Researcher: The target is a head-tail connector protein from Limosilactobacillus, possibly just one domain of it.

Target sequence: MKEGLEMATIDEDLASFKAALVLDYITDDDSQLIKGYITTAQSYVQNAVDPAADLTKYPQYRFAYLMLAESWYLNRDVDMEKTPYQVLSCIQQLRGFIGVKP

The starting design is an 87-residue minibinder: SRVRMSQRLRLIRSDGSEEIFNFSAVEEVPESEIDETVREFLENVKLFYRFVKYTVLKENPDIVEAVIDTEIEIDGKKLKIKHILKQ

A model of the two together, with the target as the first chain:
């Protein structure tokens, strides 16, 4: 559980990801790969909304970057992958919450 | 032609509280691409269902029910899909 203003750590996000995918037998290399997807997804959503804004208080932020990371991980062998519509919708909502106009 | 999708996710917790997420998407496509666009939305609905079932619910054992309402609209015609997940 996250505290009020405290954002989830990368290790908490990794644990959530591992639990969701039932990845009981992963190596240190696989853990680093998954952390990379989560970190990159966090940056993707942050930059798509506003690089300077604090998004950690909006549940749409973590929902979006976890869904994006999972999509990337599950489809890592395909050459092209679209951002899930729900992630795009969350990005638009987050922009609205912080006052970035389209 | 315009193809729209809207979704509502209701997460119902054991203490009776609810959290609601709403999503929307719109594609403007020629009529020749409507069927493919609908297929893409339906595949995305499948991806979303799996994310809720295997990520959201497993991460949150205090969620006892998730309800996903999906609506896809093509030129005024509506397709409605409901998924109910319990744990």
């Amino acid at each position: 559980m996250k505290e009020g203003l405290e954002m989830a750590t990368i290790d908490e996000d990794l644990a959530s990801f591992k639990a969701a995918l039932v990845l009981d037998y992963i190596t240190d290399d696989d853990s680093q790969l998954i952390k990379g997807y989560i970190t990159t997804a966090q940056s993707y959503v942050q930059n798509a909304v506003d690089p300077a804004a604090d998004l950690t208080k909006y549940p749409q932020y973590r929902f979006a970057y976890l869904m994006l990371a999972e999509s990337w991980y599950l489809n890592r062998d395909v050459d092209m992958e679209k951002t899930p519509y729900q992630v795009l919708s969350c990005i638009q909502q987050l922009r609205g919450f912080i006052g970035v106009k389209p | 032609s315009r193809v729209r999708m809207s979704q509502r996710l209701r997460l119902i917790r054991s203490d009776g509280s609810e959290e609601i997420f709403n999503f929307s998407a719109v594609e403007e496509v020629p009529e020749s691409e409507i069927d493919e666009t609908v297929r893409e939305f339906l595949e995305n609905v499948k991806l979303f269902y799996r994310f809720v079932k295997y990520t959201v619910l497993k991460e949150n054992p205090d969620i006892v029910e998730a309800v996903i309402d999906t609506e896809i609209e093509i030129d005024g015609k509506k397709l409605k899909i409901k998924h109910i997940l319990k744990q």

Where does it sit?

Modeller: On a mostly helical surface. The binder's first helix and neighboring strands cover target F63, L66, M67 and Y85, with polar target residues such as S16, R62, E70 and Q86 around them. All structures and changes in binding here come from prediction, not measurement. Each candidate is compared with the parent, the best design so far.

Researcher: What does Y54H do, in the binder's first helix?

Modeller: It is computed to be strongly unfavorable. Tyrosine only grazes target A20, and histidine rests against it more fully. Elsewhere, binder E27 loses its hydrogen bond to target Y85, and binder L47 leaves target P84. The local contact doesn't explain so large a drop.

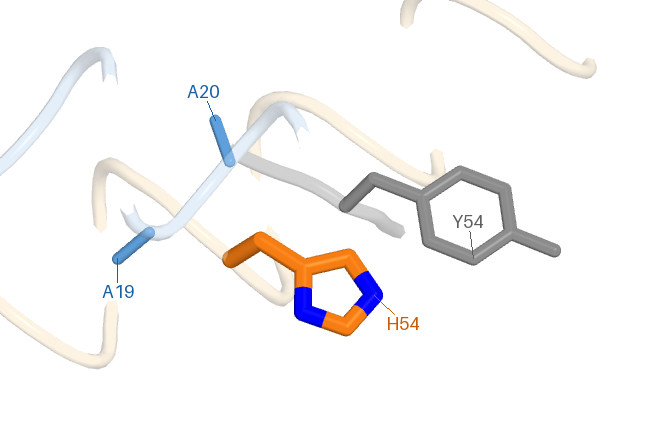
Y54H near target A19 and A20, with the old side chain gray, the new one orange and target residues blue. The close-ups each come from a single predicted structure, whose polar contacts are dashed; some don't hold up in repeat predictions, and the text doesn't count them.

Researcher: And F21Y/F51W/Y54K?

Modeller: That is also computed to be strongly unfavorable, with no reliable placement of the binder. In the parent, F21 on the second strand lies against target P59, Q60 and F63, while F51 on the helix meets target F63, L66 and M67. Larger rings might crowd that patch, but no single edit can be blamed.

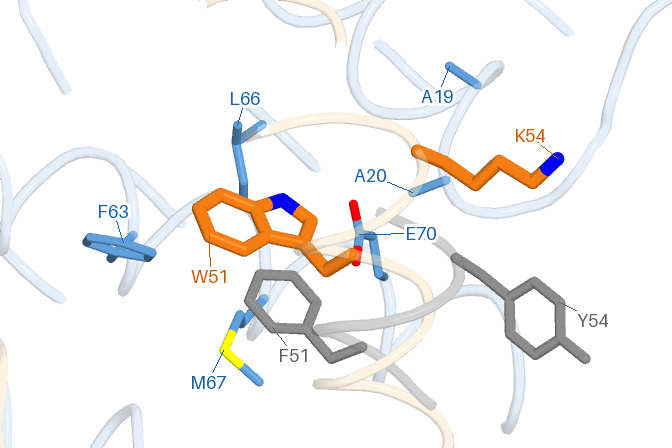
F51W and Y54K with target A19, A20, F63, L66, M67 and E70.

Researcher: What about F51H alone?

Modeller: It is computed to be unfavorable. Histidine keeps target F63 and L66 and adds a hydrogen bond to target E70, but gives up M67. Binder L9 and F21 also lose target F63, and binder N44 loses its bond to target Q86. In this parent, the new polar contact apparently doesn't repay those losses.

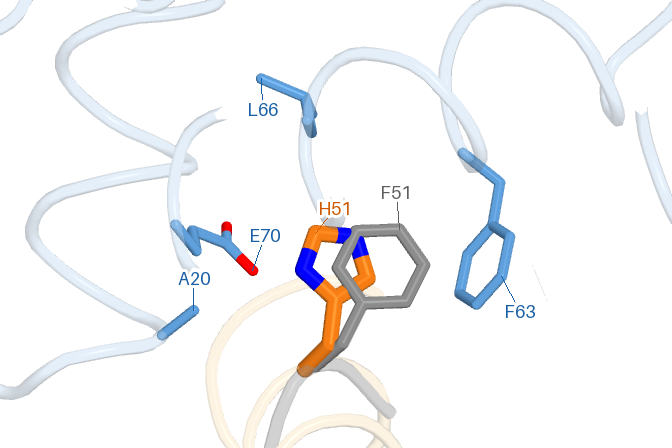
F51H with target A20, F63, L66 and E70, the old binder overlaid on the new pose.

Researcher: How does S6T fare, on the first strand?

Modeller: The edit is computed to be neutral, so the parent stays. Neither serine nor threonine makes lasting contact with the target, which probably leaves the extra methyl group with little to affect.

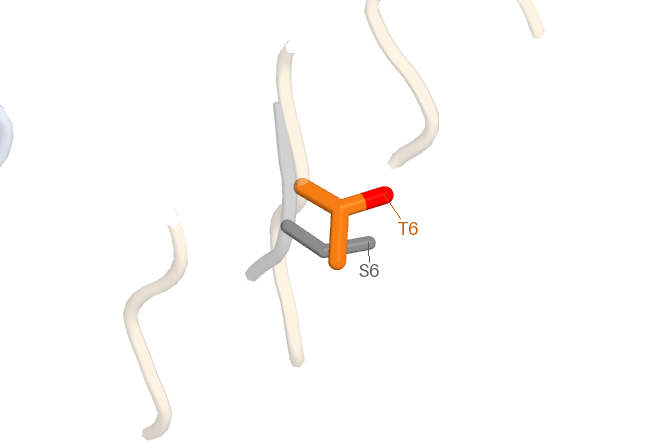
S6T, with no target residue close enough to draw.

Researcher: And the combination S6T/A25Q/N44D?

Modeller: This candidate is computed to be strongly unfavorable. Loop residue 25 touches target Y85 before and after. On the helix, N44 lies against Y85 and hydrogen-bonds to target Q86; D44 adds target P84, bonds to Y85's backbone and reaches Q86 through a backbone bond. Binder E27 loses its bond to Y85. Since S6T alone changes little, suspicion falls on the other edits, separately or together.

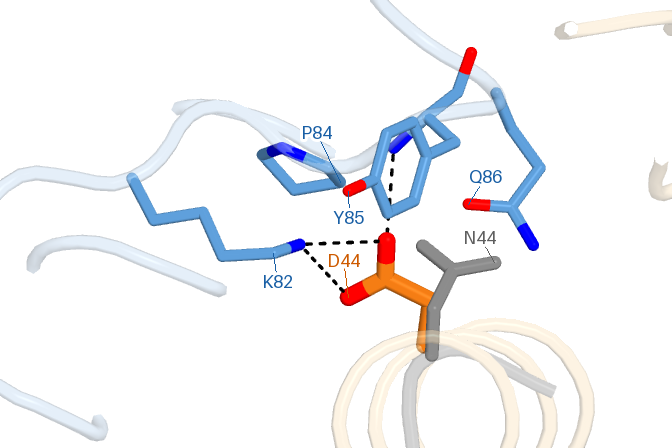
N44D with target K82, P84, Y85 and Q86.

Researcher: What happens with F21N/Y54I/T55V?

Modeller: Together they are computed to be unfavorable. Asparagine at 21 abandons the phenylalanine's contacts with target P59, Q60 and F63. I54 settles against target A20, and V55 touches target A20 and E70 but lacks the hydroxyl that lets threonine bond to E70. Losing either the ring or the hydroxyl could plausibly cost something.

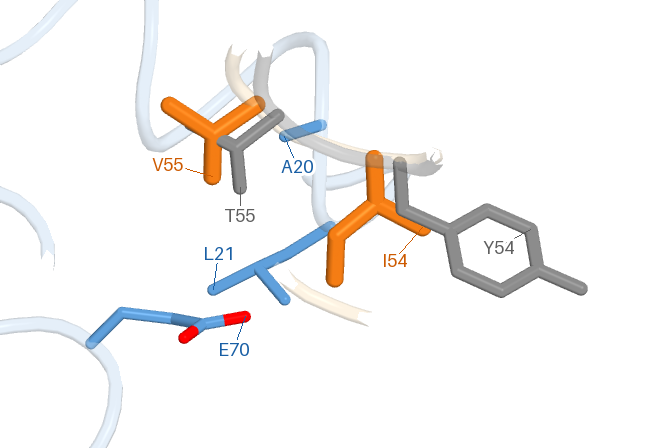
T55V and Y54I with target A20, L21 and E70.

Researcher: How about R13Y/N44D/F51H?

Modeller: The set is computed to be favorable and becomes the parent. H51 again bonds to target E70, and D44 touches target P84, with backbone-mediated bonds to target Y85 and Q86. Binder L47 shifts from P84 toward target E70 and S71. Position 13, on the first strand, has no stable contact with either side chain. F51H alone and N44D in other company both fare poorly, so context seems to matter, and no one edit earns the credit.

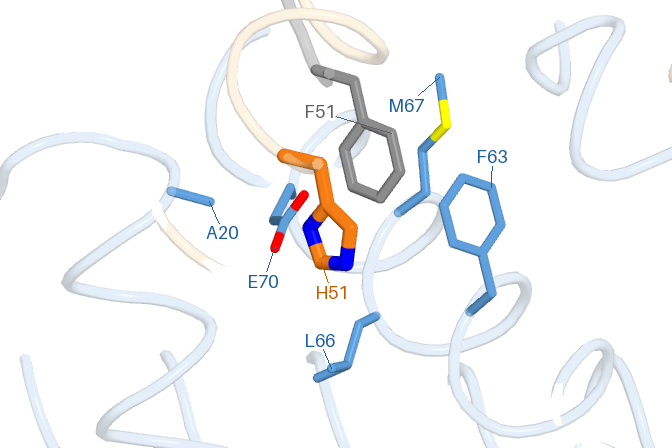
F51H with target A20, F63, L66, M67 and E70.

Researcher: On that parent, what does N22D do?

Modeller: It is computed to make no real difference and isn't kept. This second-strand residue bonds to target Q93 through its backbone, which aspartate offers just as asparagine does.

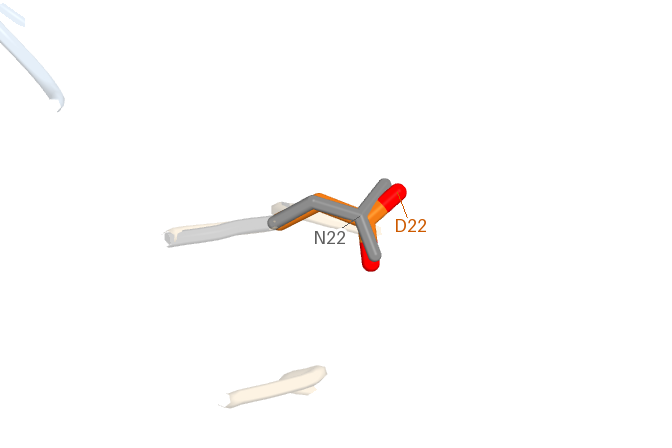
N22D, with no target residue near enough to be shown.

Researcher: And M5P, on the first strand?

Modeller: M5P is computed to be favorable and is carried forward. Proline touches target Y85 as methionine does, but binder Q7, D44 and V45 now join it around the tyrosine, while binder E27 lets go. A compact, rigid ring may help these neighbors close around the aromatic side chain.

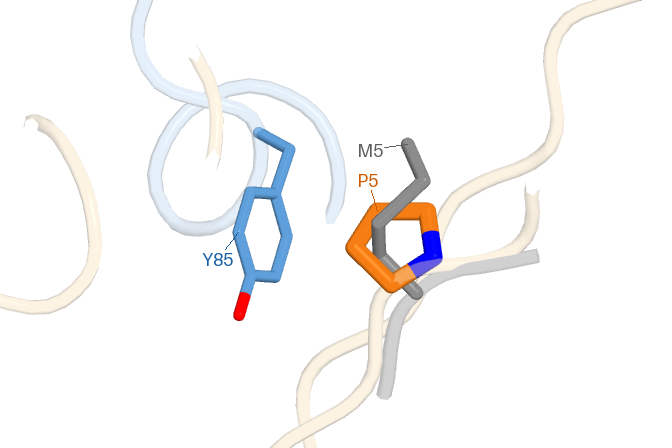
M5P beside target Y85.

Researcher: What if that position then changes by P5L?

Modeller: The result is computed to be strongly unfavorable. Leucine still reaches target Y85, but binder D44 and V45 no longer nestle against it. Methionine and leucine are both hydrophobic, so proline's advantage probably lies in its shape or backbone restraint.

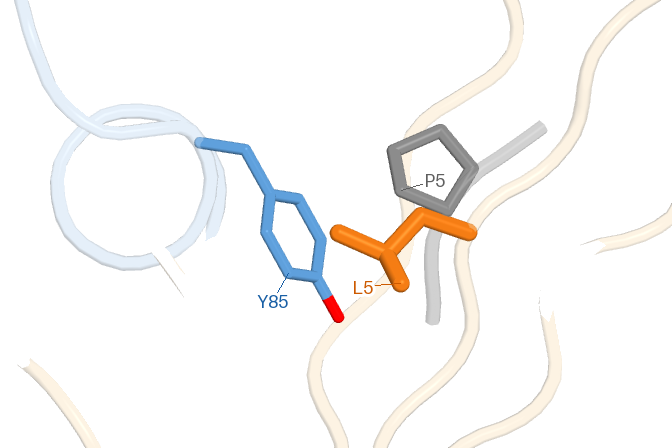
P5L beside target Y85.

Researcher: What does D44E do?

Modeller: It is computed to be neutral, and aspartate stays. In this comparison both acids form a salt bridge with target K82, touch target P84 and Y85, and make backbone-mediated bonds with Y85 and Q86. There appears to be room for the extra methylene.

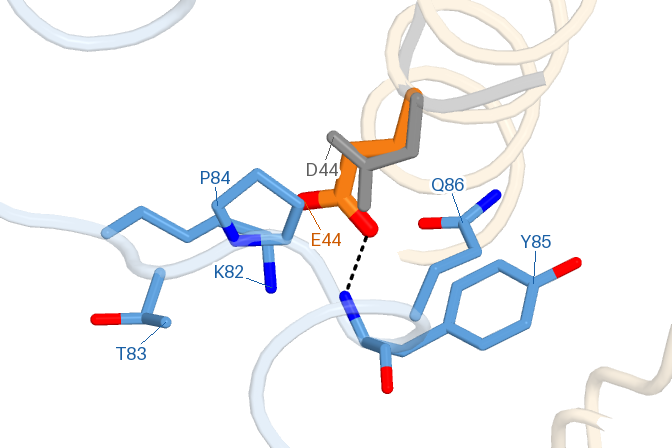
D44E with target K82, T83, P84, Y85 and Q86.

Researcher: And E59S, farther along the helix?

Modeller: That edit is computed to be strongly unfavorable. Glutamate hydrogen-bonds to target S16 and forms a salt bridge with target R62, whereas serine hardly reaches either. Binder Q7 and V45 also lose their close fit against target Y85. A long, acidic side chain seems to secure this end of the helix.

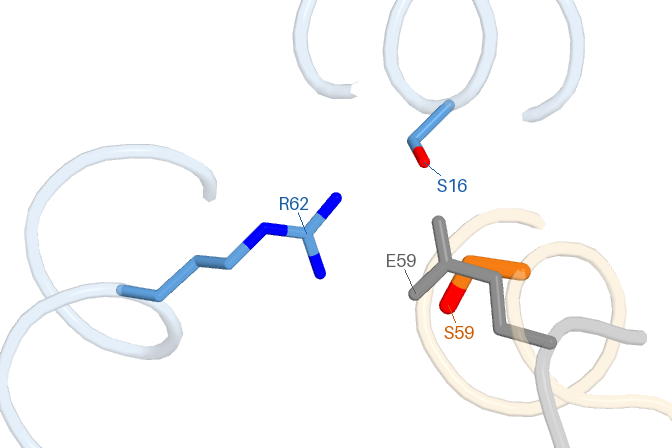
E59S with target S16 and R62.

Researcher: How does H51Y compare?

Modeller: It is computed to be strongly unfavorable. Tyrosine keeps target F63 and L66 but not the bond to target E70, and binder T55 loses a bond to the backbone of target A20. Phenylalanine serves the starting design without bonding to E70, so tyrosine's extra length may be part of the problem.

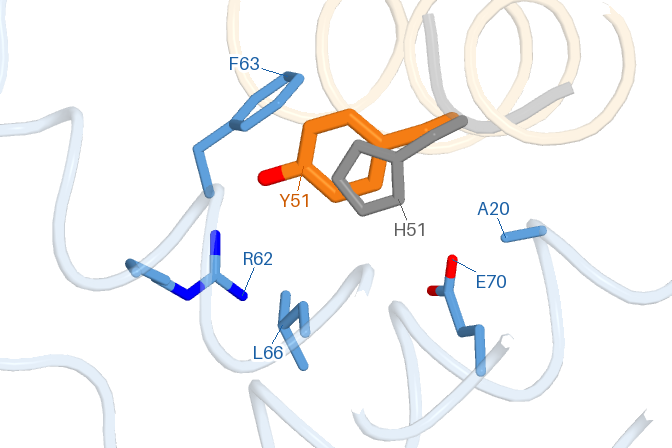
H51Y with target A20, R62, F63, L66 and E70.

Researcher: What about P5G/L47I/E59Y?

Modeller: The combination is computed to be strongly unfavorable. Glycine only brushes target Y85, and binder Q7 and V45 fall away from it. On the helix, I47 keeps target M67 and S71 but loses E70. Y59 lies along target A15, S16 and A19 and bonds to A15's backbone, in place of glutamate's bonds to S16 and R62. The loss fits the single edits at 5 and 59, but can't be apportioned.

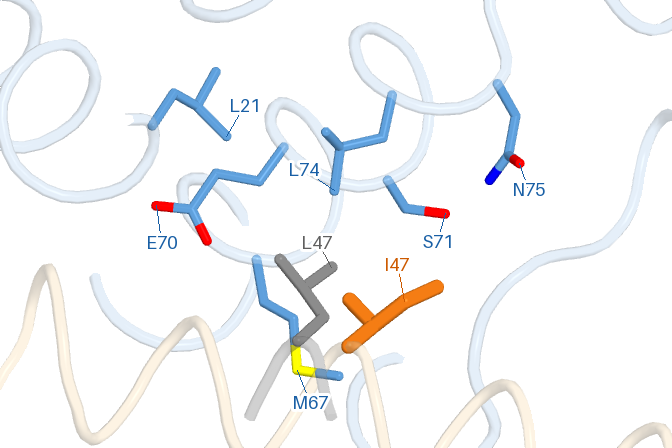
L47I with target L21, M67, E70, S71, L74 and N75.

Researcher: And F23L, on the second strand?

Modeller: F23L is computed to be unfavorable. Phenylalanine spans target F63, Q86, S89 and C90, while leucine reaches only Q86 and S89. Binder T55 also loses its bond to target A20's backbone. The pocket seems to need the ring's reach as well as its hydrophobicity.

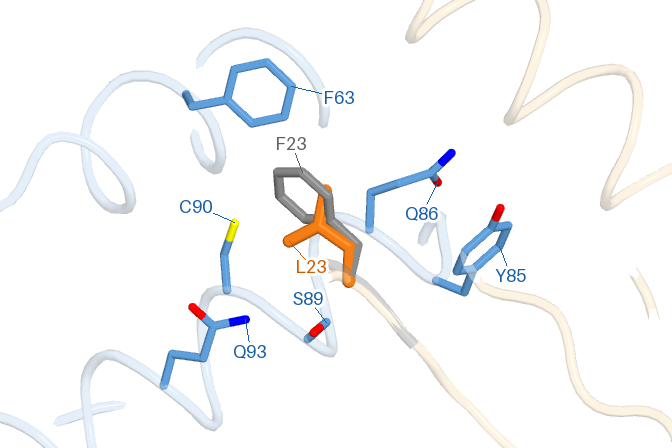
F23L with target F63, Y85, Q86, S89, C90 and Q93.

Researcher: What comes of F23V/L47E/F48A?

Modeller: This is computed to be strongly unfavorable, and the binder finds no dependable position. In the parent, F23 and the helix's F48 both meet target F63 and Q86, while L47 lies against target M67, E70 and S71. Removing both rings probably hollows out the interface, and a glutamate at 47 could repel E70, though these effects aren't separated.

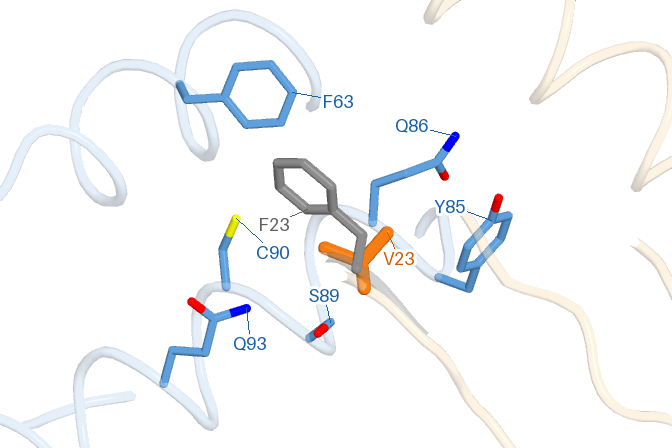
F23V with target F63, Y85, Q86, S89, C90 and Q93.

Researcher: How does Y54N fare?

Modeller: It is computed to be favorable, giving a new parent. Tyrosine here leans on target V22; asparagine instead sits against target A20 and hydrogen-bonds to its backbone. Binder H51 also gains close contact with target A20 and E70. Histidine at 54 touches A20 without benefit, albeit in an earlier parent, so the small amide's backbone bond may be what counts.

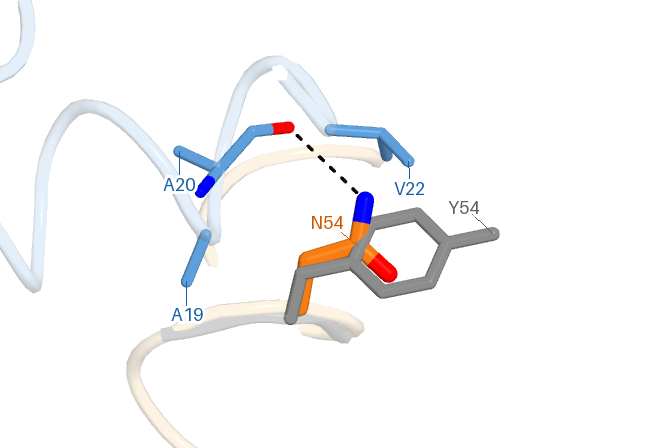
Y54N with target A19, A20 and V22.

Researcher: And K58G, on the same helix?

Modeller: It is computed to be neutral and isn't adopted. Neither residue holds on to the target. Binder E59 loses its salt bridge with target R62 while sitting closer against target S16, which suggests that the bridge alone doesn't account for glutamate's value.

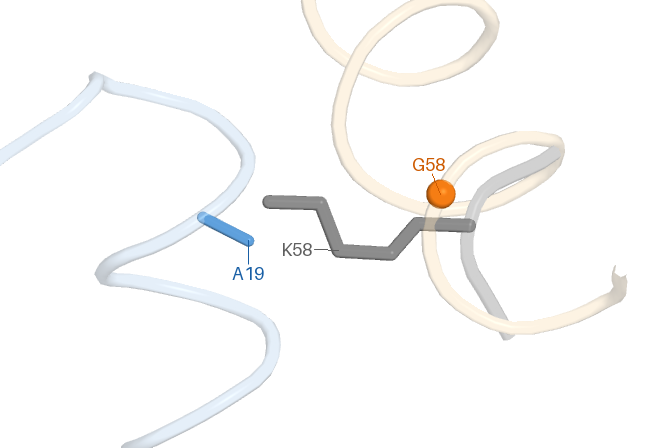
K58G near target A19.

Researcher: Which design comes out best overall?

Modeller: The one carrying M5P/R13Y/N44D/F51H/Y54N. It is computed to be strongly favorable relative to the start, with a confidently modelled interface. In that model, binder Y13 also reaches target K2, and binder L11, E19 and V56 touch target M1.

Final sequence: SRVRPSQRLRLIYSDGSEEIFNFSAVEEVPESEIDETVREFLEDVKLFYRHVKNTVLKENPDIVEAVIDTEIEIDGKKLKIKHILKQ

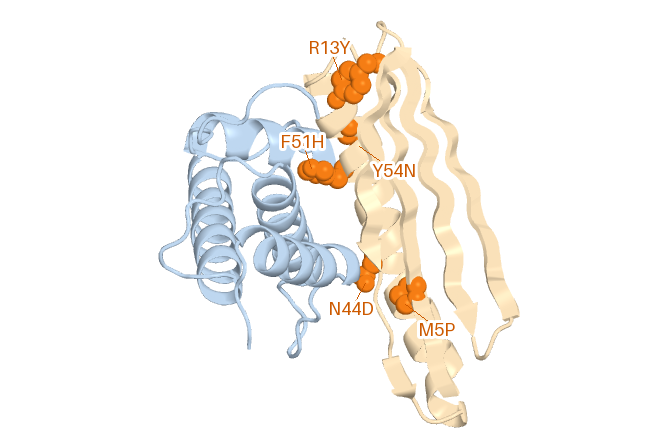
The whole final complex, with the target pale blue, the binder pale orange and side chains that differ from the start as orange spheres.

Researcher: So what does this target want from a binder?

Modeller: The predictions favor a hydrophobic center with well-fitted polar edges. Binder F23 and F48 set aromatic rings against target F63 and Q86, flanked by F21 and L47. Of these, only position 23 is edited alone, and there phenylalanine is preferred to leucine. Around target Y85, they favor proline at binder position 5, with Q7, F41 and V45 close by. Either acid fits at 44, near target K82.

Along the helix, they favor histidine at 51 toward target E70, though only with the accompanying edits, a small amide at 54 for target A20's backbone, and glutamate at 59 toward target S16 and R62. Binder positions 6, 22 and 58 tolerate the edits tried.

The predictions argue against shrinking the central aromatics, placing tyrosine at 51 or histidine at 54, shortening 59 to serine, or trading the proline at 5 for leucine.